The surface this binder covers is a mixed one: acidic side chains and histidines sit beside a few greasy patches, and several loops leave their backbone open to hydrogen bonds. It belongs to XapR, a DNA-binding transcriptional activator from Escherichia coli, and the binder is a nanobody. The structures and binding effects described here may be plausible, but all are computed and none is measured.

Target, XapR: MPGSGEWRQNHRTGFTSLRLHESAFLVAMPEEHHLSSFSTVPLEALRDEYFVTMPPVYTDWDFLQRVCQQVGFSPVVIREVNEPQTVLAMVSMGIGITLIADSYAQMNWPGVIFRPLKQRIPADLYCL
Starting nanobody: QVQLQESGGGLVQSGGSLRLSCAASRNISDFTGMGWYRQAPGNQRELVASIRRSGFIYYVDSVKGRFTISRDIAENTVYLQMNSLNPEDTAVYYCKGSLYERGRYRYYWGKGTQVTVSS

Structure prediction before any mutation:
Amino acid sequence: MPGSGEWRQNHRTGFTSLRLHESAFLVAMPEEHHLSSFSTVPLEALRDEYFVTMPPVYTDWDFLQRVCQQVGFSPVVIREVNEPQTVLAMVSMGIGITLIADSYAQMNWPGVIFRPLKQRIPADLYCL
Amino acid sequence: QVQLQESGGGLVQSGGSLRLSCAASRNISDFTGMGWYRQAPGNQRELVASIRRSGFIYYVDSVKGRFTISRDIAENTVYLQMNSLNPEDTAVYYCKGSLYERGRYRYYWGKGTQVTVSS
């Protein structure tokens, strides 16, 4: 099941899960990053990049690593931090890039540019 | 501390060709990516072509099939071969390099070279 690193909901017998938001992972990068000039970033273009990640409660990084491996690379993770706002702060400082749910692009993050990937990678949120 | 120097611009007739060079003051294999951008008067600077350290190449649609980005690591130089030029290609062309050093991305721009295509 595709999921978001922000929220994960267990399915229960007798309940219907409601999809709150159709979402996809975006690449978040420093404002002047060369990939910010792409309208859509091919996933394989990230192979030379340096990643900041979050714990699995926020982002299923194991899933994202497997998706990257299917296009021929393993992401270089240089730092794991505890919260999404810390990841985006590190991105704004130029420390790395990340893959993050598109809901974060709706907030004001000075110094961070979000771009869609050519390959849509679901980051769905669920509500019980 | 990192310098990028463009050359090869000039005046050319429509349909002509030019080759731009971007010489770097350090080993271009150290850059995570390099690229060419252009800015026409009154417009924002826009990407033309980029080449990543891995060799992945990207072109904007308006130049596909006409322009070719390449690099020569031994000469520390990135090139842009521009064929079938038209007046809409008239702009200042800039080289950009991206490095990852001391735990962060850093970006460097050349000073630009003028390309003018007469009809």

Numbering simply counts along each chain as shown, so it does not follow antibody schemes. On the target, the covered surface includes the acidic residues E32, E44, D48 and E49, the histidines H33 and H34, the aromatic residues F38 and Y50, and the loop G94, I95 and G96. On the binder, CDR2 faces H34 and the stretch from P42 to Y50, while CDR3 reaches E32, H33, Y50 and the G94 loop. The framework residues Y37 and L47 add contacts at S37 and F38. Each mutant below is compared with the parent sequence, meaning the best design so far.

Would the Y105G mutant bind the target better or worse than the parent sequence? Y105 is in CDR3. Its ring lies against the target's H33, G96 and I97, its side chain hydrogen-bonds to E49 and to the backbone of Y50, and its own backbone pairs with that of G94.

Prediction: worse, by a large margin, so the parent sequence stays. The model cannot place this mutant reliably, so there are no new contacts to read. A likely reason is that glycine has no side chain to supply either the ring or its hydrogen bonds.

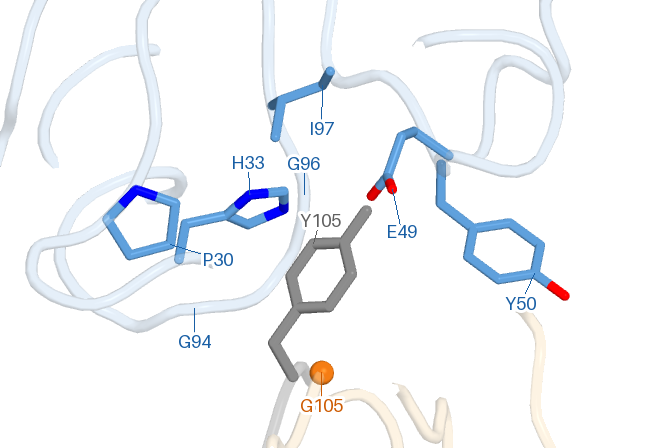
Y105G in close-up, with the old side chain in gray, the new one in orange and target residues in blue, including H33, E49, Y50 and G94. The close-ups each come from a single predicted structure, whose polar contacts are dashed; a bond that most other predictions lack is treated as absent in the text.

Hypothetically, would R52K make this binder worse at binding the target, or better? R52, in CDR2, lies against the target's H34 and L35 and forms a salt bridge with E49.

Prediction: better, and K52 is carried forward. In the model, K52 keeps the salt bridge with E49, touches A45, and hydrogen-bonds to the backbone of A45 and R47. Two side-chain hydrogen bonds disappear elsewhere, from S54 to D48 and from Y107 to the backbone of H33. The gain probably reflects a positive charge that is kept while finding new backbone partners.

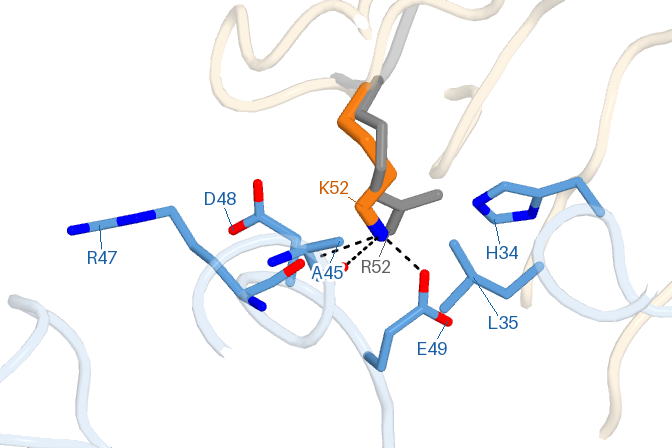
R52K in close-up, with H34, A45, R47 and E49 among the target residues drawn.

Does the double substitution R53Y with Y100I reduce the binder's affinity for the target? R53, in CDR2, touches D48 and hydrogen-bonds to Y50. Y100, in CDR3, lies against Y50 and I95, and its side chain hydrogen-bonds to the backbone of I95.

Prediction: yes, it reduces it greatly, and the parent sequence is kept. No dependable placement comes out of the model. Tyrosine gives up the positive charge near D48, and isoleucine gives up both a ring and a hydrogen-bonding group. Either loss could matter, and this pair cannot say which does.

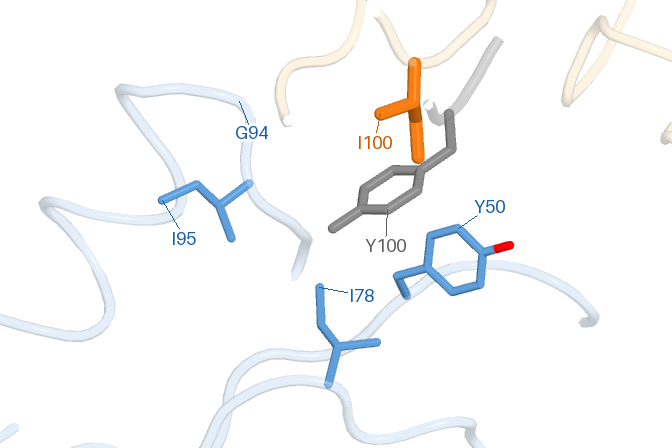
Y100I in close-up, with the target's Y50, I78, G94 and I95.

What does S54D together with Y105N do to the strength of the complex? S54, in CDR2, touches R47 and uses its backbone to hydrogen-bond to D48. Y105 still holds H33, G96, I97, E49, Y50 and G94 as described above.

Prediction: it weakens it severely, so neither substitution is kept. Again the modelled complex is too uncertain to read. Asparagine is polar but has no ring, while aspartate brings a negative charge close to the target's own D48. Y105G fares just as badly alone, which makes position 105 a suspect, though the pair does not isolate it.

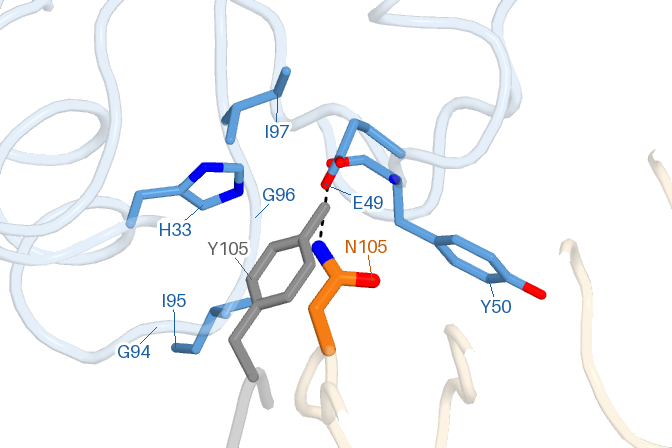
Y105N in close-up, with H33, E49, Y50 and G94 among the target residues drawn.

Would Y105Q be a step backward for this binder? The same tyrosine is replaced, this time alone, and the same contacts are at stake: the ring against H33, G96 and I97, and the side-chain hydrogen bonds to E49 and the backbone of Y50.

Prediction: yes, binding worsens by a large margin, and Y105 stays. The model offers no trustworthy position for Q105. Glutamine can form hydrogen bonds but has no aromatic ring, so polarity alone does not seem to be enough here.

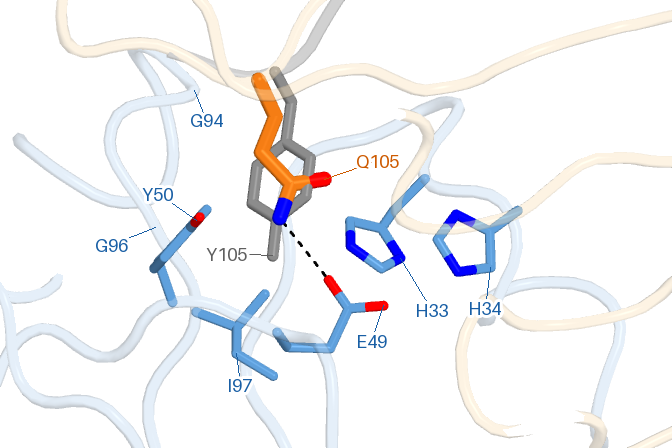
Y105Q in close-up, with H33, E49, Y50 and G96 among the target residues drawn.

Would the mutant carrying R104H and Y107G bind the target better or worse than the parent sequence? Both positions are in CDR3. R104 only grazes M93, G94 and I95, whereas Y107 lies against E32 and H33.

Prediction: worse, so the parent sequence is unchanged. H104 settles against G94 and I95, and Y105 gains contact with P30, but G107 has only a marginal contact with E32. S54 also loses its contact with R47 and its backbone hydrogen bond to D48. The missing ring at 107 is a reasonable explanation, though the two substitutions are not separated.

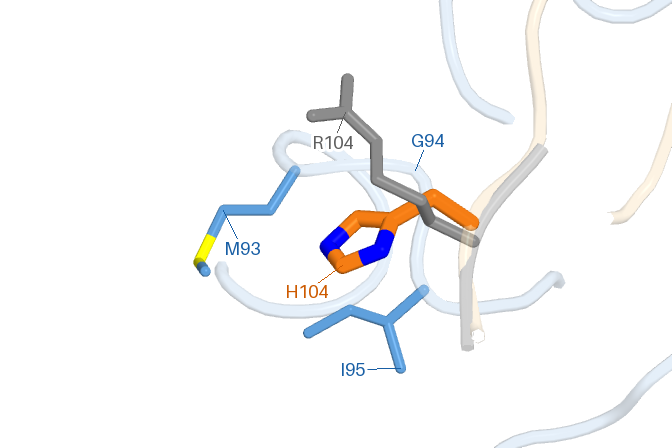
R104H in close-up, with the target's M93, G94 and I95.

Hypothetically, would T32K with Y105W make this binder worse at binding the target, or better? T32, in CDR1, makes only slight contact with H34, D48, E49 and Y50. Y105 makes its usual ring contacts and hydrogen bonds.

Prediction: worse, and by a large margin, so both original residues remain. The model settles on no clear arrangement. Tryptophan keeps an aromatic ring system but is bulkier and lacks tyrosine's hydroxyl, which may explain the loss. The share due to T32K is unknown.

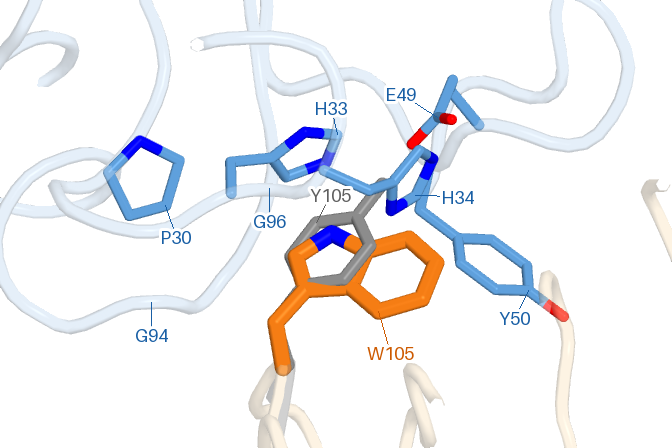
Y105W in close-up, with H33, E49, Y50 and G94 among the target residues drawn.

Does the pair G33A and Y58H reduce the binder's affinity for the target? G33, in CDR1, has a slight contact with H34. Y58, in CDR2, lies against F38.

Prediction: no, it raises it, and A33 and H58 both join the parent sequence. A33 now sits firmly against H34, and H58 keeps the contact with F38. Y37 no longer rests against S37. Alanine's extra methyl group may fill a little space beside H34, while histidine still offers F38 an aromatic ring. The credit cannot be divided between them.

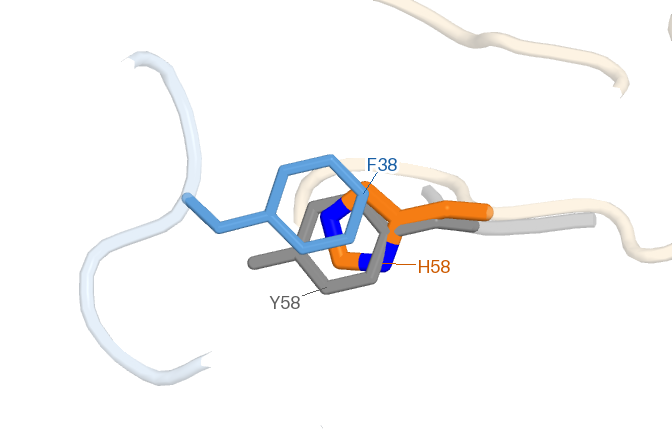
Y58H in close-up, with the target's F38.

What does R104Y do to the strength of the complex? In the current parent sequence, the side chain of R104 hydrogen-bonds to the backbone of M93.

Prediction: nothing notable, so R104 stays. Y104 loses that hydrogen bond and lies against I95 instead. One plausible reading is an even trade, a polar contact for a greasy one.

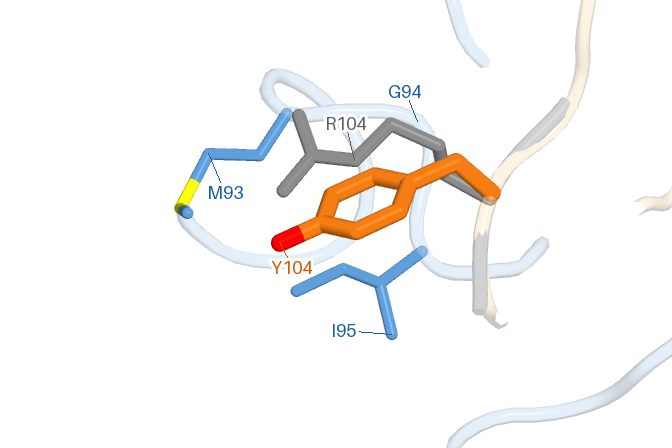
R104Y in close-up, with the target's M93, G94 and I95.

Would F56Y be a step backward for this binder? F56, in CDR2, lies against P42, E44 and A45.

Prediction: no, it is more like standing still, and F56 is retained. Y56 still covers E44 and A45 but loses P42. The ring is common to both residues and probably does most of the work, since the added hydroxyl makes no hydrogen bond in the model.

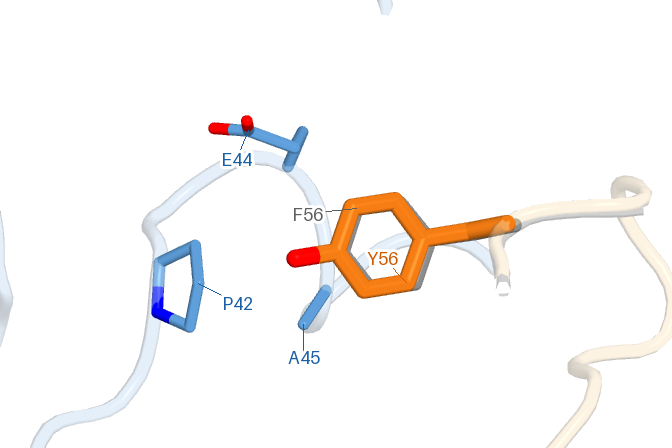
F56Y in close-up, with the target's P42, E44 and A45.

Would the T32V mutant bind the target better or worse than the parent sequence? T32 has only slight contact with D48 and Y50.

Prediction: better, and V32 is carried forward. V32 rests against H34 and D48. Elsewhere, the side chain of S54 hydrogen-bonds to D48, and S98 in CDR3 both touches and hydrogen-bonds to H34, while K52 loses its contact with A45. Valine is close to threonine in size but less polar, which may suit a close fit against H34.

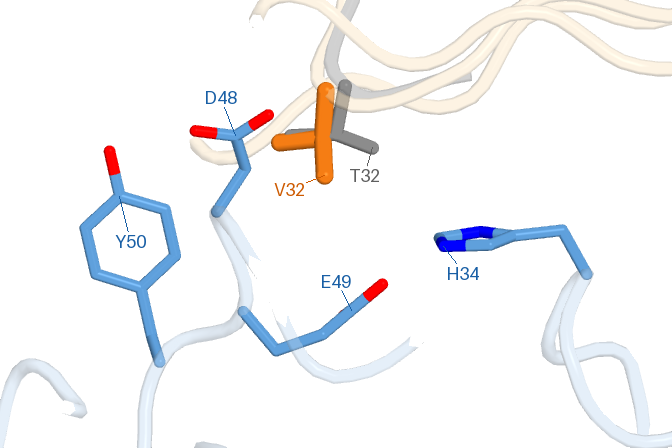
T32V in close-up, with the target's H34, D48, E49 and Y50.

Hypothetically, would R106H make this binder worse at binding the target, or better? R106 is in CDR3 but has no lasting contact with the target.

Prediction: neither better nor worse, so R106 stays. H106 has no lasting contact either, which fits a position that contributes little directly.

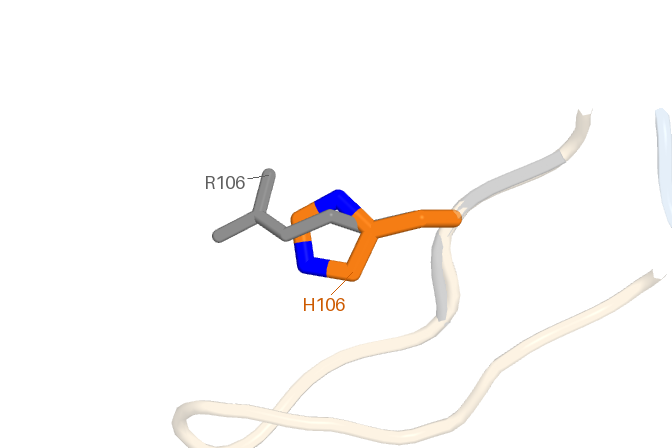
R106H in close-up, with no target residue near enough to be drawn.

Does K96N with Y105I reduce the binder's affinity for the target? The side chain of K96, in CDR3, hydrogen-bonds to the backbone of E32. Y105 touches H33 and G96, hydrogen-bonds to E49 and the backbone of Y50, and pairs through its own backbone with G94.

Prediction: yes, it reduces it greatly, and the parent sequence is kept. N96 has no steady contact. I105 keeps the backbone pairing with G94 and touches that residue, but its side chain cannot hydrogen-bond to E49 or Y50. K52 regains A45 and F56 regains P42, yet hydrogen bonds from Y37 to S37, R53 to Y50 and Y100 to the backbone of I95 are lost. The loss of polar contacts is the likeliest cause, with the blame still shared between the two substitutions.

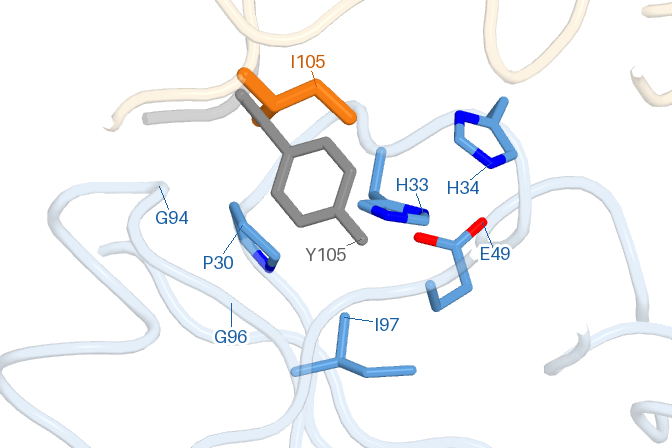
Y105I in close-up, with H33, E49, G94 and G96 among the target residues drawn.

What does R53K do to the strength of the complex? R53 hydrogen-bonds to Y50.

Prediction: nothing notable, so R53 remains. K53 gives up that hydrogen bond and lies against D48, while F56 gains contact with R47. Both residues are positively charged, which may be what counts beside D48.

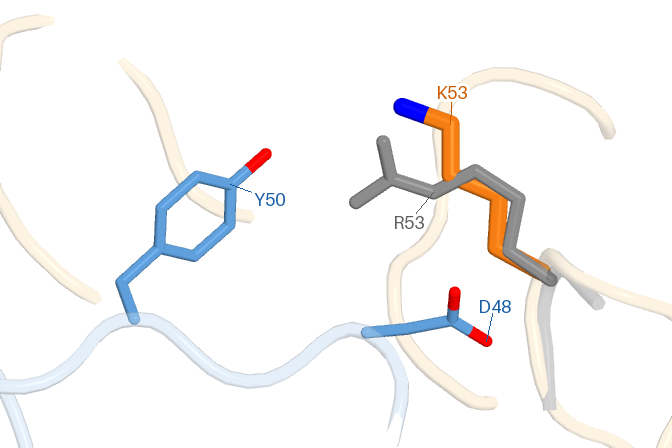
R53K in close-up, with the target's D48 and Y50.

Would Y100W be a step backward for this binder? Y100 lies against Y50 and I95, and its side chain hydrogen-bonds to the backbone of I95.

Prediction: no, binding holds about level, and Y100 is kept. W100 keeps the hydrogen bond and the contact with Y50, trading I95's side of the contact for I78, and V32 also reaches Y50. Tryptophan probably serves because it is aromatic and can still hydrogen-bond.

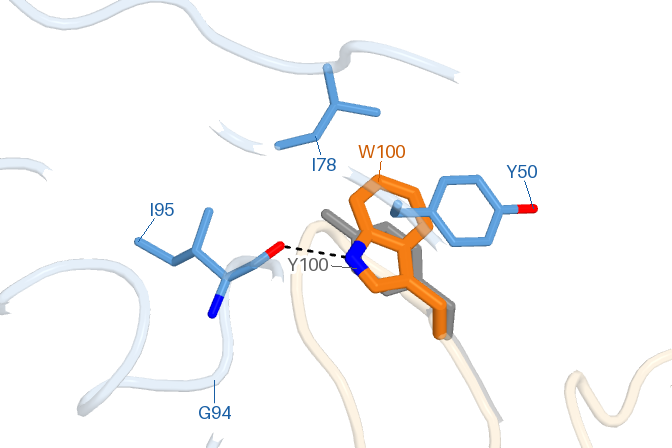
Y100W in close-up, with the target's Y50, I78, G94 and I95.

The overall best is therefore the parent sequence carrying R52K, G33A, Y58H and T32V, and it is predicted to bind far better than the starting nanobody.

Best design: QVQLQESGGGLVQSGGSLRLSCAASRNISDFVAMGWYRQAPGNQRELVASIKRSGFIHYVDSVKGRFTISRDIAENTVYLQMNSLNPEDTAVYYCKGSLYERGRYRYYWGKGTQVTVSS

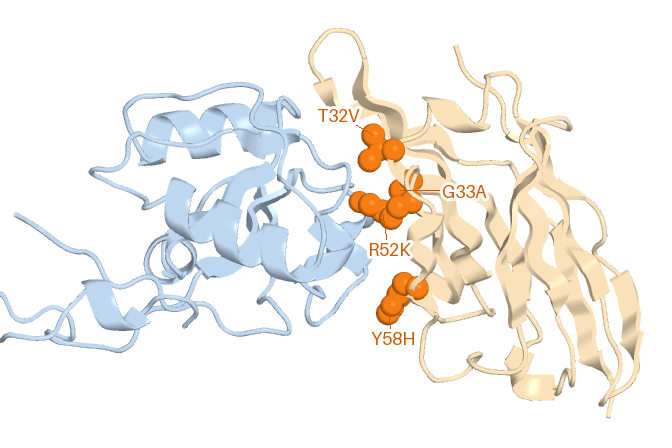
The whole final complex, with the target in pale blue, the binder in pale orange and the side chains that differ from the start as orange spheres.

What does this target want from a binder? The predictions most clearly favor tyrosine at 105, where a ring and a hydrogen-bonding side chain meet H33, E49 and Y50. Glycine and glutamine fail there on their own, and asparagine, tryptophan and isoleucine fail in pairs. Position 100 appears to need an aromatic residue that can hydrogen-bond to the backbone of I95, as tyrosine and tryptophan do.

In CDR2, the predictions favor lysine at 52 to meet E49, a positive charge at 53 near D48, and an aromatic ring at 56 over E44 and A45. Histidine at 58 keeps contact with F38. In CDR1, valine at 32 and probably alanine at 33 sit well against H34.

Some advice stays tentative. Keeping Y107 by E32 and H33, K96 by E32 and S54 by D48 looks prudent, but each was changed only alongside another residue. Positions 104 and 106 look more forgiving, at least to the single substitutions R104Y and R106H. Above all, the predictions warn against removing the ring or the hydrogen bonds at 105.